The target was a bacterial growth inhibitor protein. The site bound by the antibody Fv spanned several strands, together with neighbouring loops and short helices.

Target sequence: MTSTVELGEVYVCVFPFTSGQAAKARPVLVLMDLGPDCLVCRITSVPHRGFLDLPVANWQEAGLEKPSTIRLSRLVTVEKPLLRLRIGRLAREDFDRVRALWNEKFRL

Starting design: VH: EVQLVQSGAEVKKPGASVKVSCKASGYDFTHYYYHWVRQAPGQGLEWIGGISPQFDETIYRRKFQGRVTMTADTSTSTVYMELSSLRSEDTAVYYCARPSFDEGNYWGQGTLVTVSS VL: DVQVTQSPSSLSASVGDRVTITCRSSQSEYAEYNGAFLSWYLHKPGKAPQLLIYEASTRKSGVPDRFSGSGSGTDFTLTISSLQPEDFATYYCMQYYSNRLTFGQGTKVEIK

Predicted structure:
């Protein structure tokens, strides 16, 4: 059956790269359940220090294998079947920082 | 270092149950999925099911539904697989594993379960 | 449920030979993404399975470069370019899908 996803959950999924490269499995942070689709952003183990990049302080609680960075600049909508493996959920501290950064930077 | 250490070999009679343990060390075990895989003599690897302590979830292969129960004890960082109504066909080496989407992949040493009259 | 079919079930080869093992997934919907969750394992008697290749084509650290994986969609291949004495083992492809593991039936590689 179609499952729901929750804000703050971490999945491994396959999604298009912005450059058109072949897709690979990558961890993503769930931002919004859209029904058949889901809004996510990328998580990477490569350090990045942009204004929309946030280190994951409690990466093991999130189900990650390495210190990692949430990239709020790398948003994508994916179909839920592409969320192939649920691996964790952000710790409250990390999620609160994501919320604060989102609310500060994503103004229209 | 990450390790998965399983309980020792067991000999059981048909109709009995067996409970195999898998103790995790070197990390916080609650935030990962653990799977059980077996290999009967002369056969390939067969997935039995998996458990997530974090999500309080179990998923069993249909073939084992009704005969298998997987549990976790967070206080001892241990997952368990119990298989009931044993048959001679259940003779196998049972592995626990923590697979990952990348190269983070860890297996226990295996537990031989022998079912004989 | 996803099914994964390997071919051949066994083979004999000499040291130095090129060996090819194939794997087919029954998962046809969104098949262009199957490779992202497809792995190859080596299994020897008395030892736990060892990961060789993940994401269809990425070698695990420490795996010799004679092992390579390829394929897409529903069809995948493990190639051993120059078989060594330590490579006699049973090889499995495995697909990880929706928290379920599906193994192929295995390919036993015997050295002549």

The structures and effects described here all came from structure prediction, and binding was never measured. HC and LC denote the binder's heavy and light chains, and residues are numbered sequentially along each chain rather than by an antibody scheme. Each variant was made from the running best, initially the starting design, and compared with it.

## Variant 1: HC F55D

HC Phe55, in CDR-H2, rested against target Arg86 and Gly88. Replacing it with aspartate gave a predicted loss. The variant could not be placed reliably on the target, so its contacts were unknown. A short carboxylate was probably a poor substitute for the ring's flat surface, even beside an arginine.

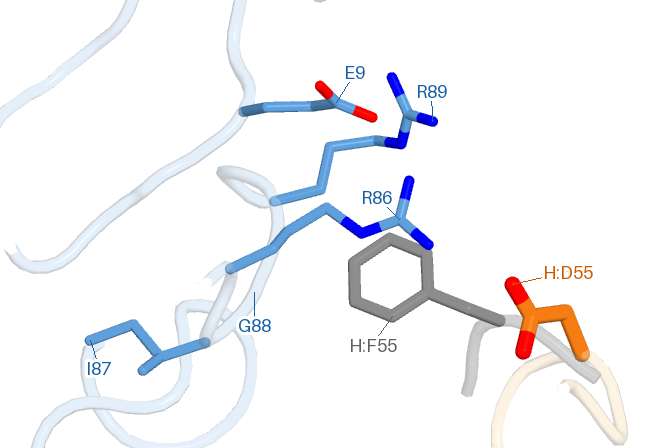
HC F55D laid onto the earlier design's pose near target Arg86 and Gly88, with the old side chain gray, the new one orange and target residues blue. These views use one predicted model apiece and draw its polar contacts as dashes; the text counts only contacts that most of the models share.

## Variant 2: HC Y32Q

In CDR-H1, HC Tyr32 lay against target Gly63 and hydrogen-bonded to the Leu64 backbone. With glutamine, predicted binding was essentially unchanged, and the starting design was kept. Gln32 made no consistent contact, and HC Phe101 lost touch with target Pro27, suggesting that these interactions contributed little in this background.

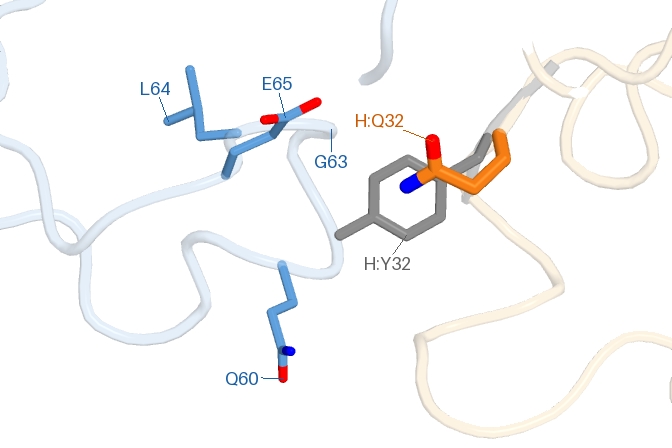
HC Y32Q beside target Gly63 and Leu64.

## Variant 3: HC R98S

HC Arg98, in CDR-H3, formed a salt bridge with target Glu65. The serine variant was expected to be a weaker binder. Its position on the target was uncertain, but the likely cost was the charge pair, which a short, neutral side chain cannot supply.

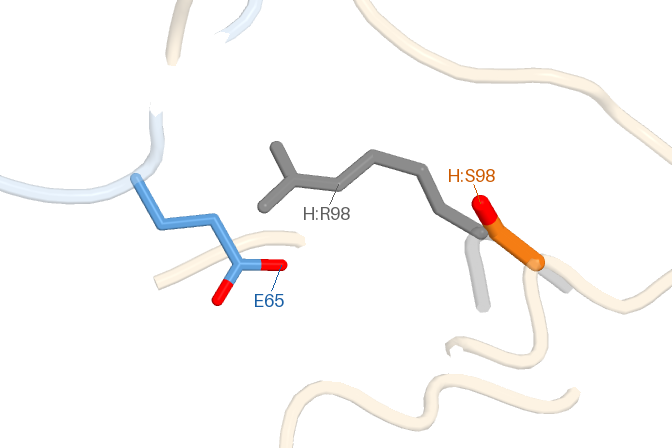
HC R98S with target Glu65.

## Variant 4: HC D102N

HC Asp102, also in CDR-H3, only grazed target Glu65. The predicted effect of asparagine was neutral, and the substitution was not kept. Asn102 was equally peripheral, and HC Phe101 lost its contact with target Pro27. Any repulsion between the acids may have been too weak for its removal to matter.

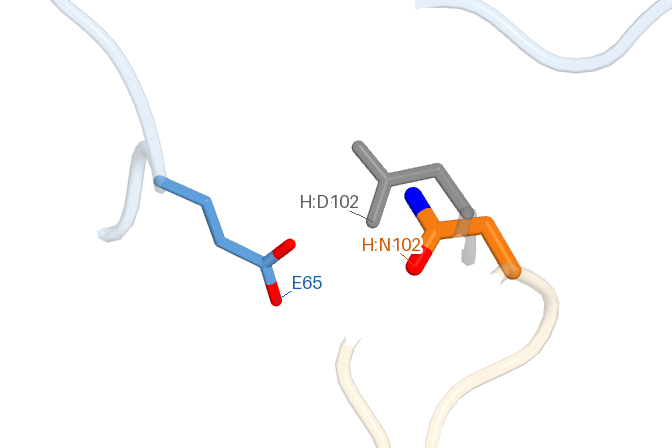
HC D102N with target Glu65.

## Variant 5: HC Y32W

Tryptophan replaced HC Tyr32, which contacted target Gly63 and the Leu64 backbone. There was no clear predicted gain or loss, so tyrosine stayed. Trp32 found no stable contact, while HC Asp102 came close to the like charge of target Glu65. As with glutamine, the tyrosine's contacts appeared dispensable.

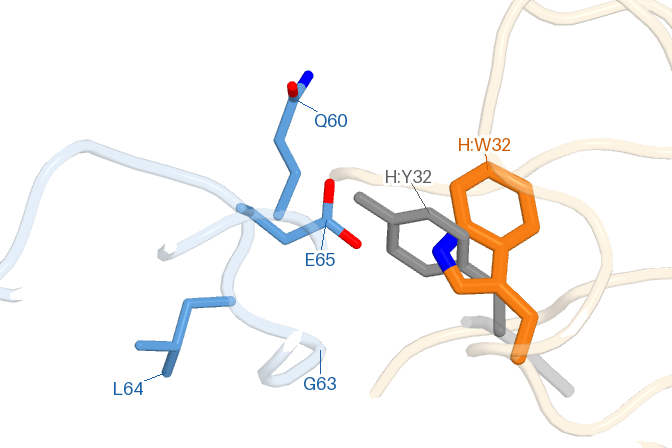
HC Y32W near target Gly63, Leu64 and Glu65.

## Variant 6: HC E57W

HC Glu57, in CDR-H2, was salt-bridged to target Arg86. Tryptophan here was predicted to destabilize the complex. No dependable binding geometry emerged, so the loss of the charge pair could not be separated from a possible cost of added bulk.

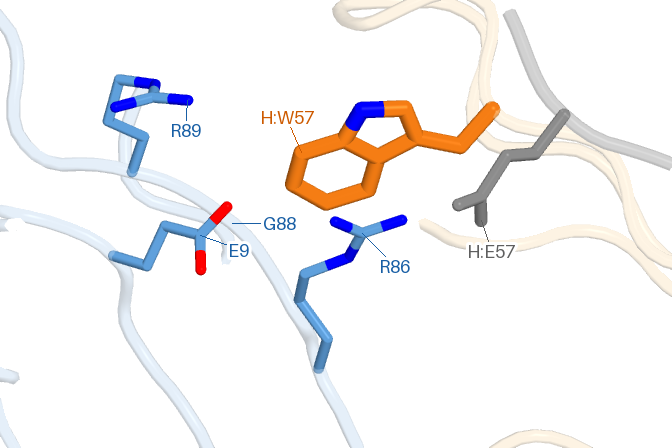
HC E57W near target Glu9, Arg86 and Arg89.

## Variant 7: HC F55Q

Glutamine took the place of the HC Phe55 ring that covered target Arg86 and Gly88. Predicted binding was reduced, and the arrangement of the complex was uncertain. Because a neutral residue also fared poorly, the earlier aspartate result probably reflected loss of the ring and not charge alone.

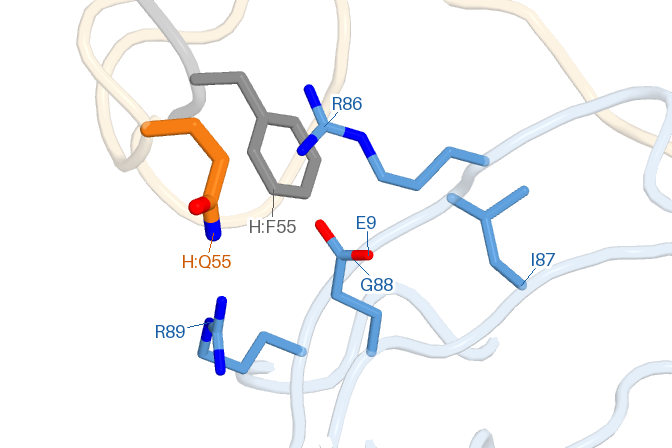
HC F55Q beside target Arg86, Ile87 and Gly88.

## Variant 8: HC H31G

HC His31, in CDR-H1, leaned on the helical target residues Gln60 and Glu61 and hydrogen-bonded to the Glu61 backbone. Glycine produced a predicted gain, and this variant became the running best.

Gly31 formed a backbone-to-backbone hydrogen bond with target Gly63. HC Tyr32 now reached target Gln60, and HC Gln54 bonded to the target Glu61 backbone. Removing the side chain probably let the loop settle closer. That apparently outweighed the approach of HC Asp28 to the like-charged target Glu61 and the loss of packing by HC Phe101 on target Pro27 and LC Ala36 on target Ala25.

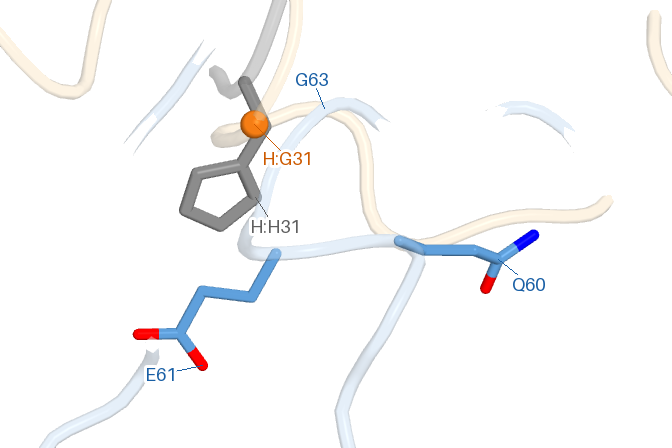
HC H31G with target Gln60, Glu61 and Gly63.

## Variant 9: HC Q54A

HC Gln54, in CDR-H2, hydrogen-bonded to the backbones of target Glu61 and Arg89 and lay against Gly88 and Arg89. Shortening it to alanine left predicted binding about the same, and glutamine was retained. Ala54 merely brushed Arg89, so the contacts did not explain the result. The hydrogen bonds may have done little more than replace bonds to water.

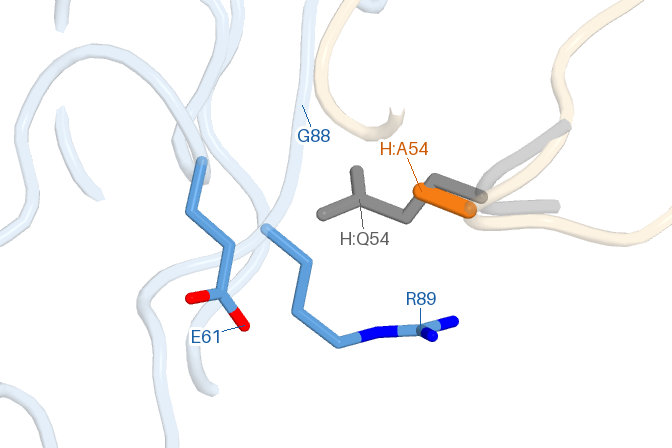
HC Q54A with target Glu61, Gly88 and Arg89.

## Variant 10: HC F101Y

In the running best, HC Phe101 of CDR-H3 contacted target Val12 and Ala25. The tyrosine variant was expected to be a stronger binder and was carried forward. Tyr101 sat against target Val12, Pro27 and Glu65, and HC Ser100 gained a hydrogen bond to that glutamate. Tyrosine plausibly suited a nonpolar patch with a polar rim, preserving the ring while adding a hydroxyl.

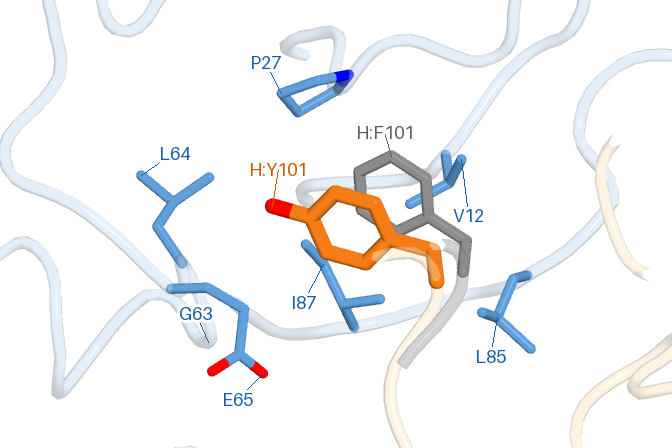
HC F101Y among target Val12, Pro27 and Glu65.

## Variant 11: HC F55Y

HC Phe55 by now touched target Glu9, Arg86, Gly88 and Arg89. The predicted effect of changing it to tyrosine was negative. Tyr55 kept most of the packing and hydrogen-bonded to Glu9 and the Gly88 backbone, while LC Glu55 bonded to the target Ala25 backbone. These contacts did not account for the loss, although stripping water from the hydroxyl may have cost more than its bonds returned.

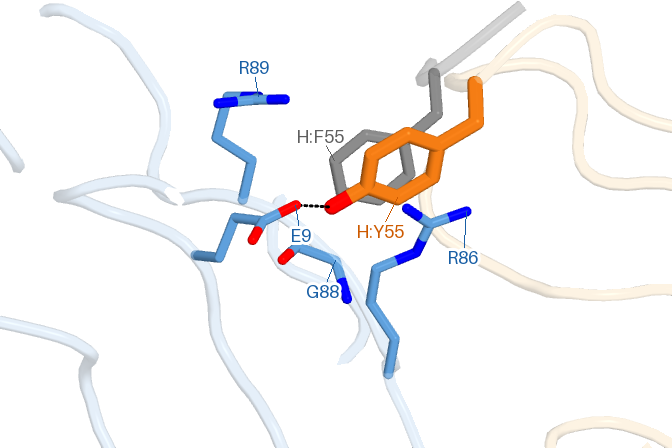
HC F55Y with target Glu9, Arg86, Gly88 and Arg89.

## Variant 12: LC Y30R

LC Tyr30, in CDR-L1, packed against target Glu79, Pro81 and Leu82, hydrogen-bonding to Glu79 and, through its own backbone, to Arg84. Arginine was predicted to destabilize the complex. It formed a salt bridge with Glu79 and still touched Pro81, but lost Leu82 and Arg84. Among other shifts, HC Tyr33 lost contact with target Arg86 and Ile87. The charge pair apparently could not replace the ring's broader fit.

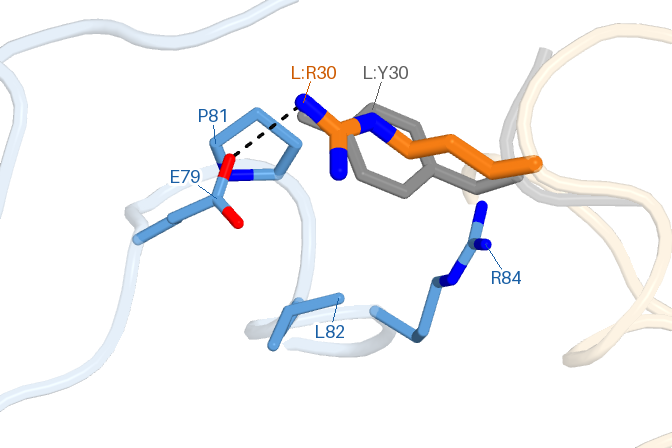
LC Y30R with target Glu79, Pro81, Leu82 and Arg84.

## Variant 13: LC Y30N

Asparagine replaced the same LC Tyr30 ring over target Glu79, Pro81 and Leu82. The result was a predicted loss. Asn30 made only marginal contact with target Arg84, and HC Tyr33 again disengaged from target Arg86 and Ile87. Together, the two substitutions suggested that this patch needed a large aromatic surface as well as polarity.

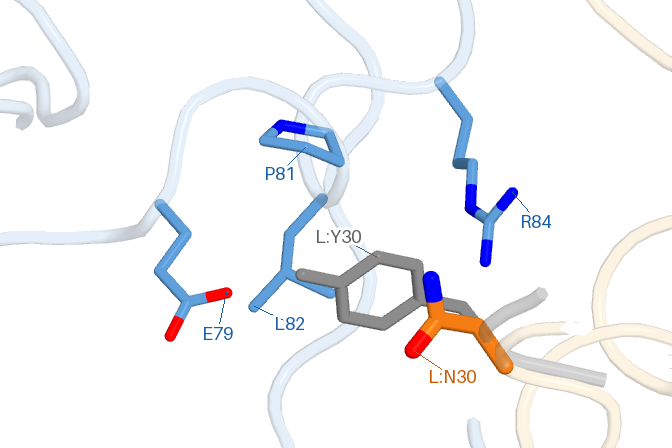
LC Y30N near target Glu79, Pro81, Leu82 and Arg84.

## Variant 14: LC N34F

LC Asn34, in CDR-L1, scarcely reached target Arg84. With phenylalanine, predicted binding was reduced. The ring found no lasting partner, and the backbone bond from LC Tyr30 to target Arg84 disappeared, although LC Ala36 regained target Ala25. The bulky side chain may have disturbed the loop.

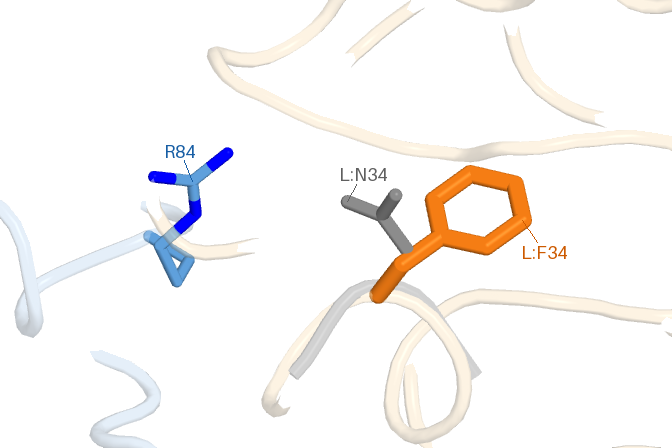
LC N34F with target Arg84.

## Variant 15: LC Y97D

LC Tyr97, in CDR-L3, lay against target Arg84. Aspartate was predicted to stabilize the complex and joined the running best. Asp97 formed a salt bridge with Arg84, which also gained a hydrogen bond from LC Asn34. Farther away, the HC Asp28 backbone bonded to target Gln60, and HC Gln54 lost contact with target Gly88. This arginine seemed better served by an opposite charge than by a ring.

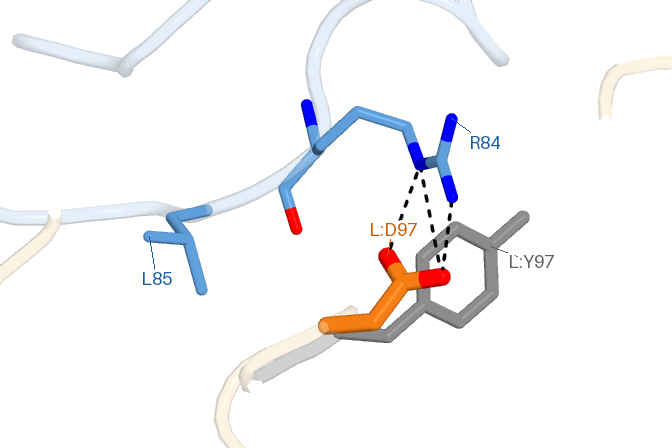
LC Y97D with target Arg84 and Leu85.

## Variant 16: HC G31Y

HC Gly31, whose backbone bonded to that of target Gly63, was changed to tyrosine. This variant was expected to be a weaker binder. Tyr31 rested on target Gln60 and Glu61, much as histidine had, and the Gly63 bond was lost. HC Gln54 also lost its bond to the target Arg89 backbone, though HC Tyr33 engaged target Arg86 more fully. The ring probably held the loop backbone away from the target.

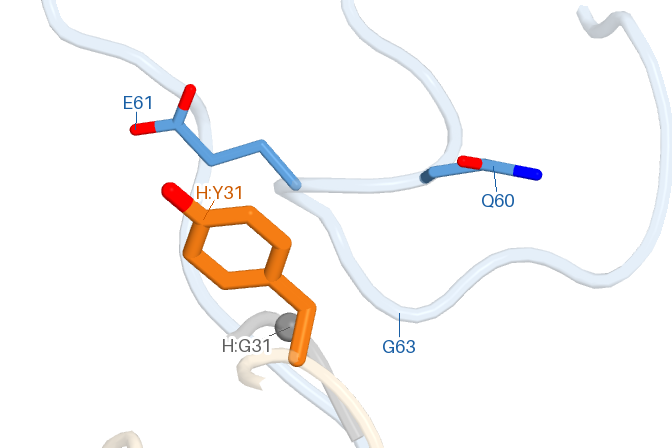
HC G31Y with target Gln60, Glu61 and Gly63.

## Variant 17: HC G31R

Arginine was placed at HC Gly31, the backbone partner of target Gly63. The predicted loss was large. Arg31 contacted target Gln60 and Glu61, making a salt bridge to Glu61 and a hydrogen bond to its backbone. However, the Gly63 bond vanished, HC Asp28 and Tyr32 lost target Gln60, and HC Tyr33 lost target Ile87. Close seating of the loop probably mattered more than the charge pair, though the contacts did not fully explain the size of the loss.

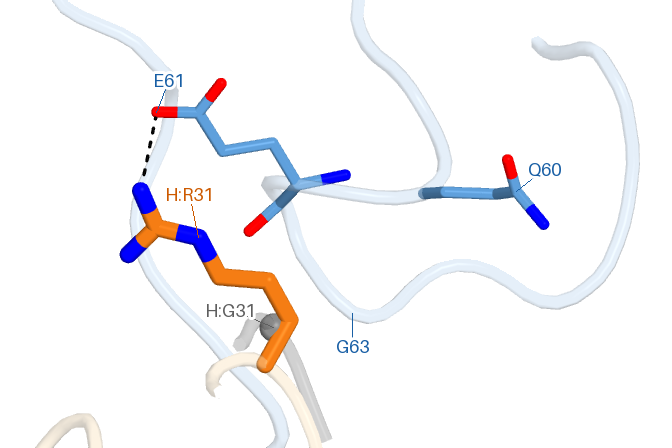
HC G31R with target Gln60, Glu61 and Gly63.

## Final design

The best design overall carried HC H31G, HC F101Y and LC Y97D. It was expected to be a much stronger binder than the starting design, and its interface was modelled with confidence.

Final sequence: VH: EVQLVQSGAEVKKPGASVKVSCKASGYDFTGYYYHWVRQAPGQGLEWIGGISPQFDETIYRRKFQGRVTMTADTSTSTVYMELSSLRSEDTAVYYCARPSYDEGNYWGQGTLVTVSS VL: DVQVTQSPSSLSASVGDRVTITCRSSQSEYAEYNGAFLSWYLHKPGKAPQLLIYEASTRKSGVPDRFSGSGSGTDFTLTISSLQPEDFATYYCMQYDSNRLTFGQGTKVEIK

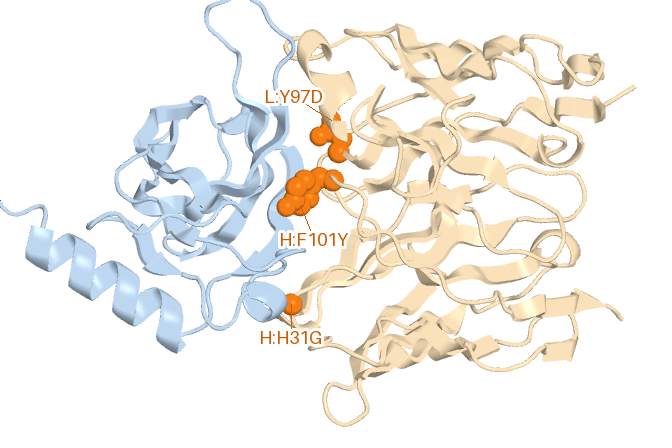
The final complex, with the target pale blue, the binder pale orange and side chains that differ from the start as orange spheres.

## What this target wants from a binder

The predictions favored opposite charges facing target Glu65, Arg86 and Arg84, supplied by HC Arg98, HC Glu57 and LC Asp97, respectively. They also favored particular rings: phenylalanine at HC 55 over target Arg86 and Gly88, tyrosine at HC 101 against target Val12 and Pro27, and tyrosine at LC 30 across target Glu79, Pro81 and Leu82. At HC 31 they preferred glycine, with its backbone bonded to target Gly63. LC Tyr33 and Phe37 covered nonpolar surface around target Val14 but were never varied, while HC 32, 54 and 102 tolerated the substitutions tried.

The predictions disfavored bulky side chains at HC 31, phenylalanine at LC 34, removal of the charges at HC 57 and 98, and loss of the rings at HC 55 and LC 30. Even an added hydroxyl was unfavorable at HC 55. A new hydrogen bond or salt bridge was not enough for a predicted gain, and each had to be weighed against the packing and backbone contacts it displaced.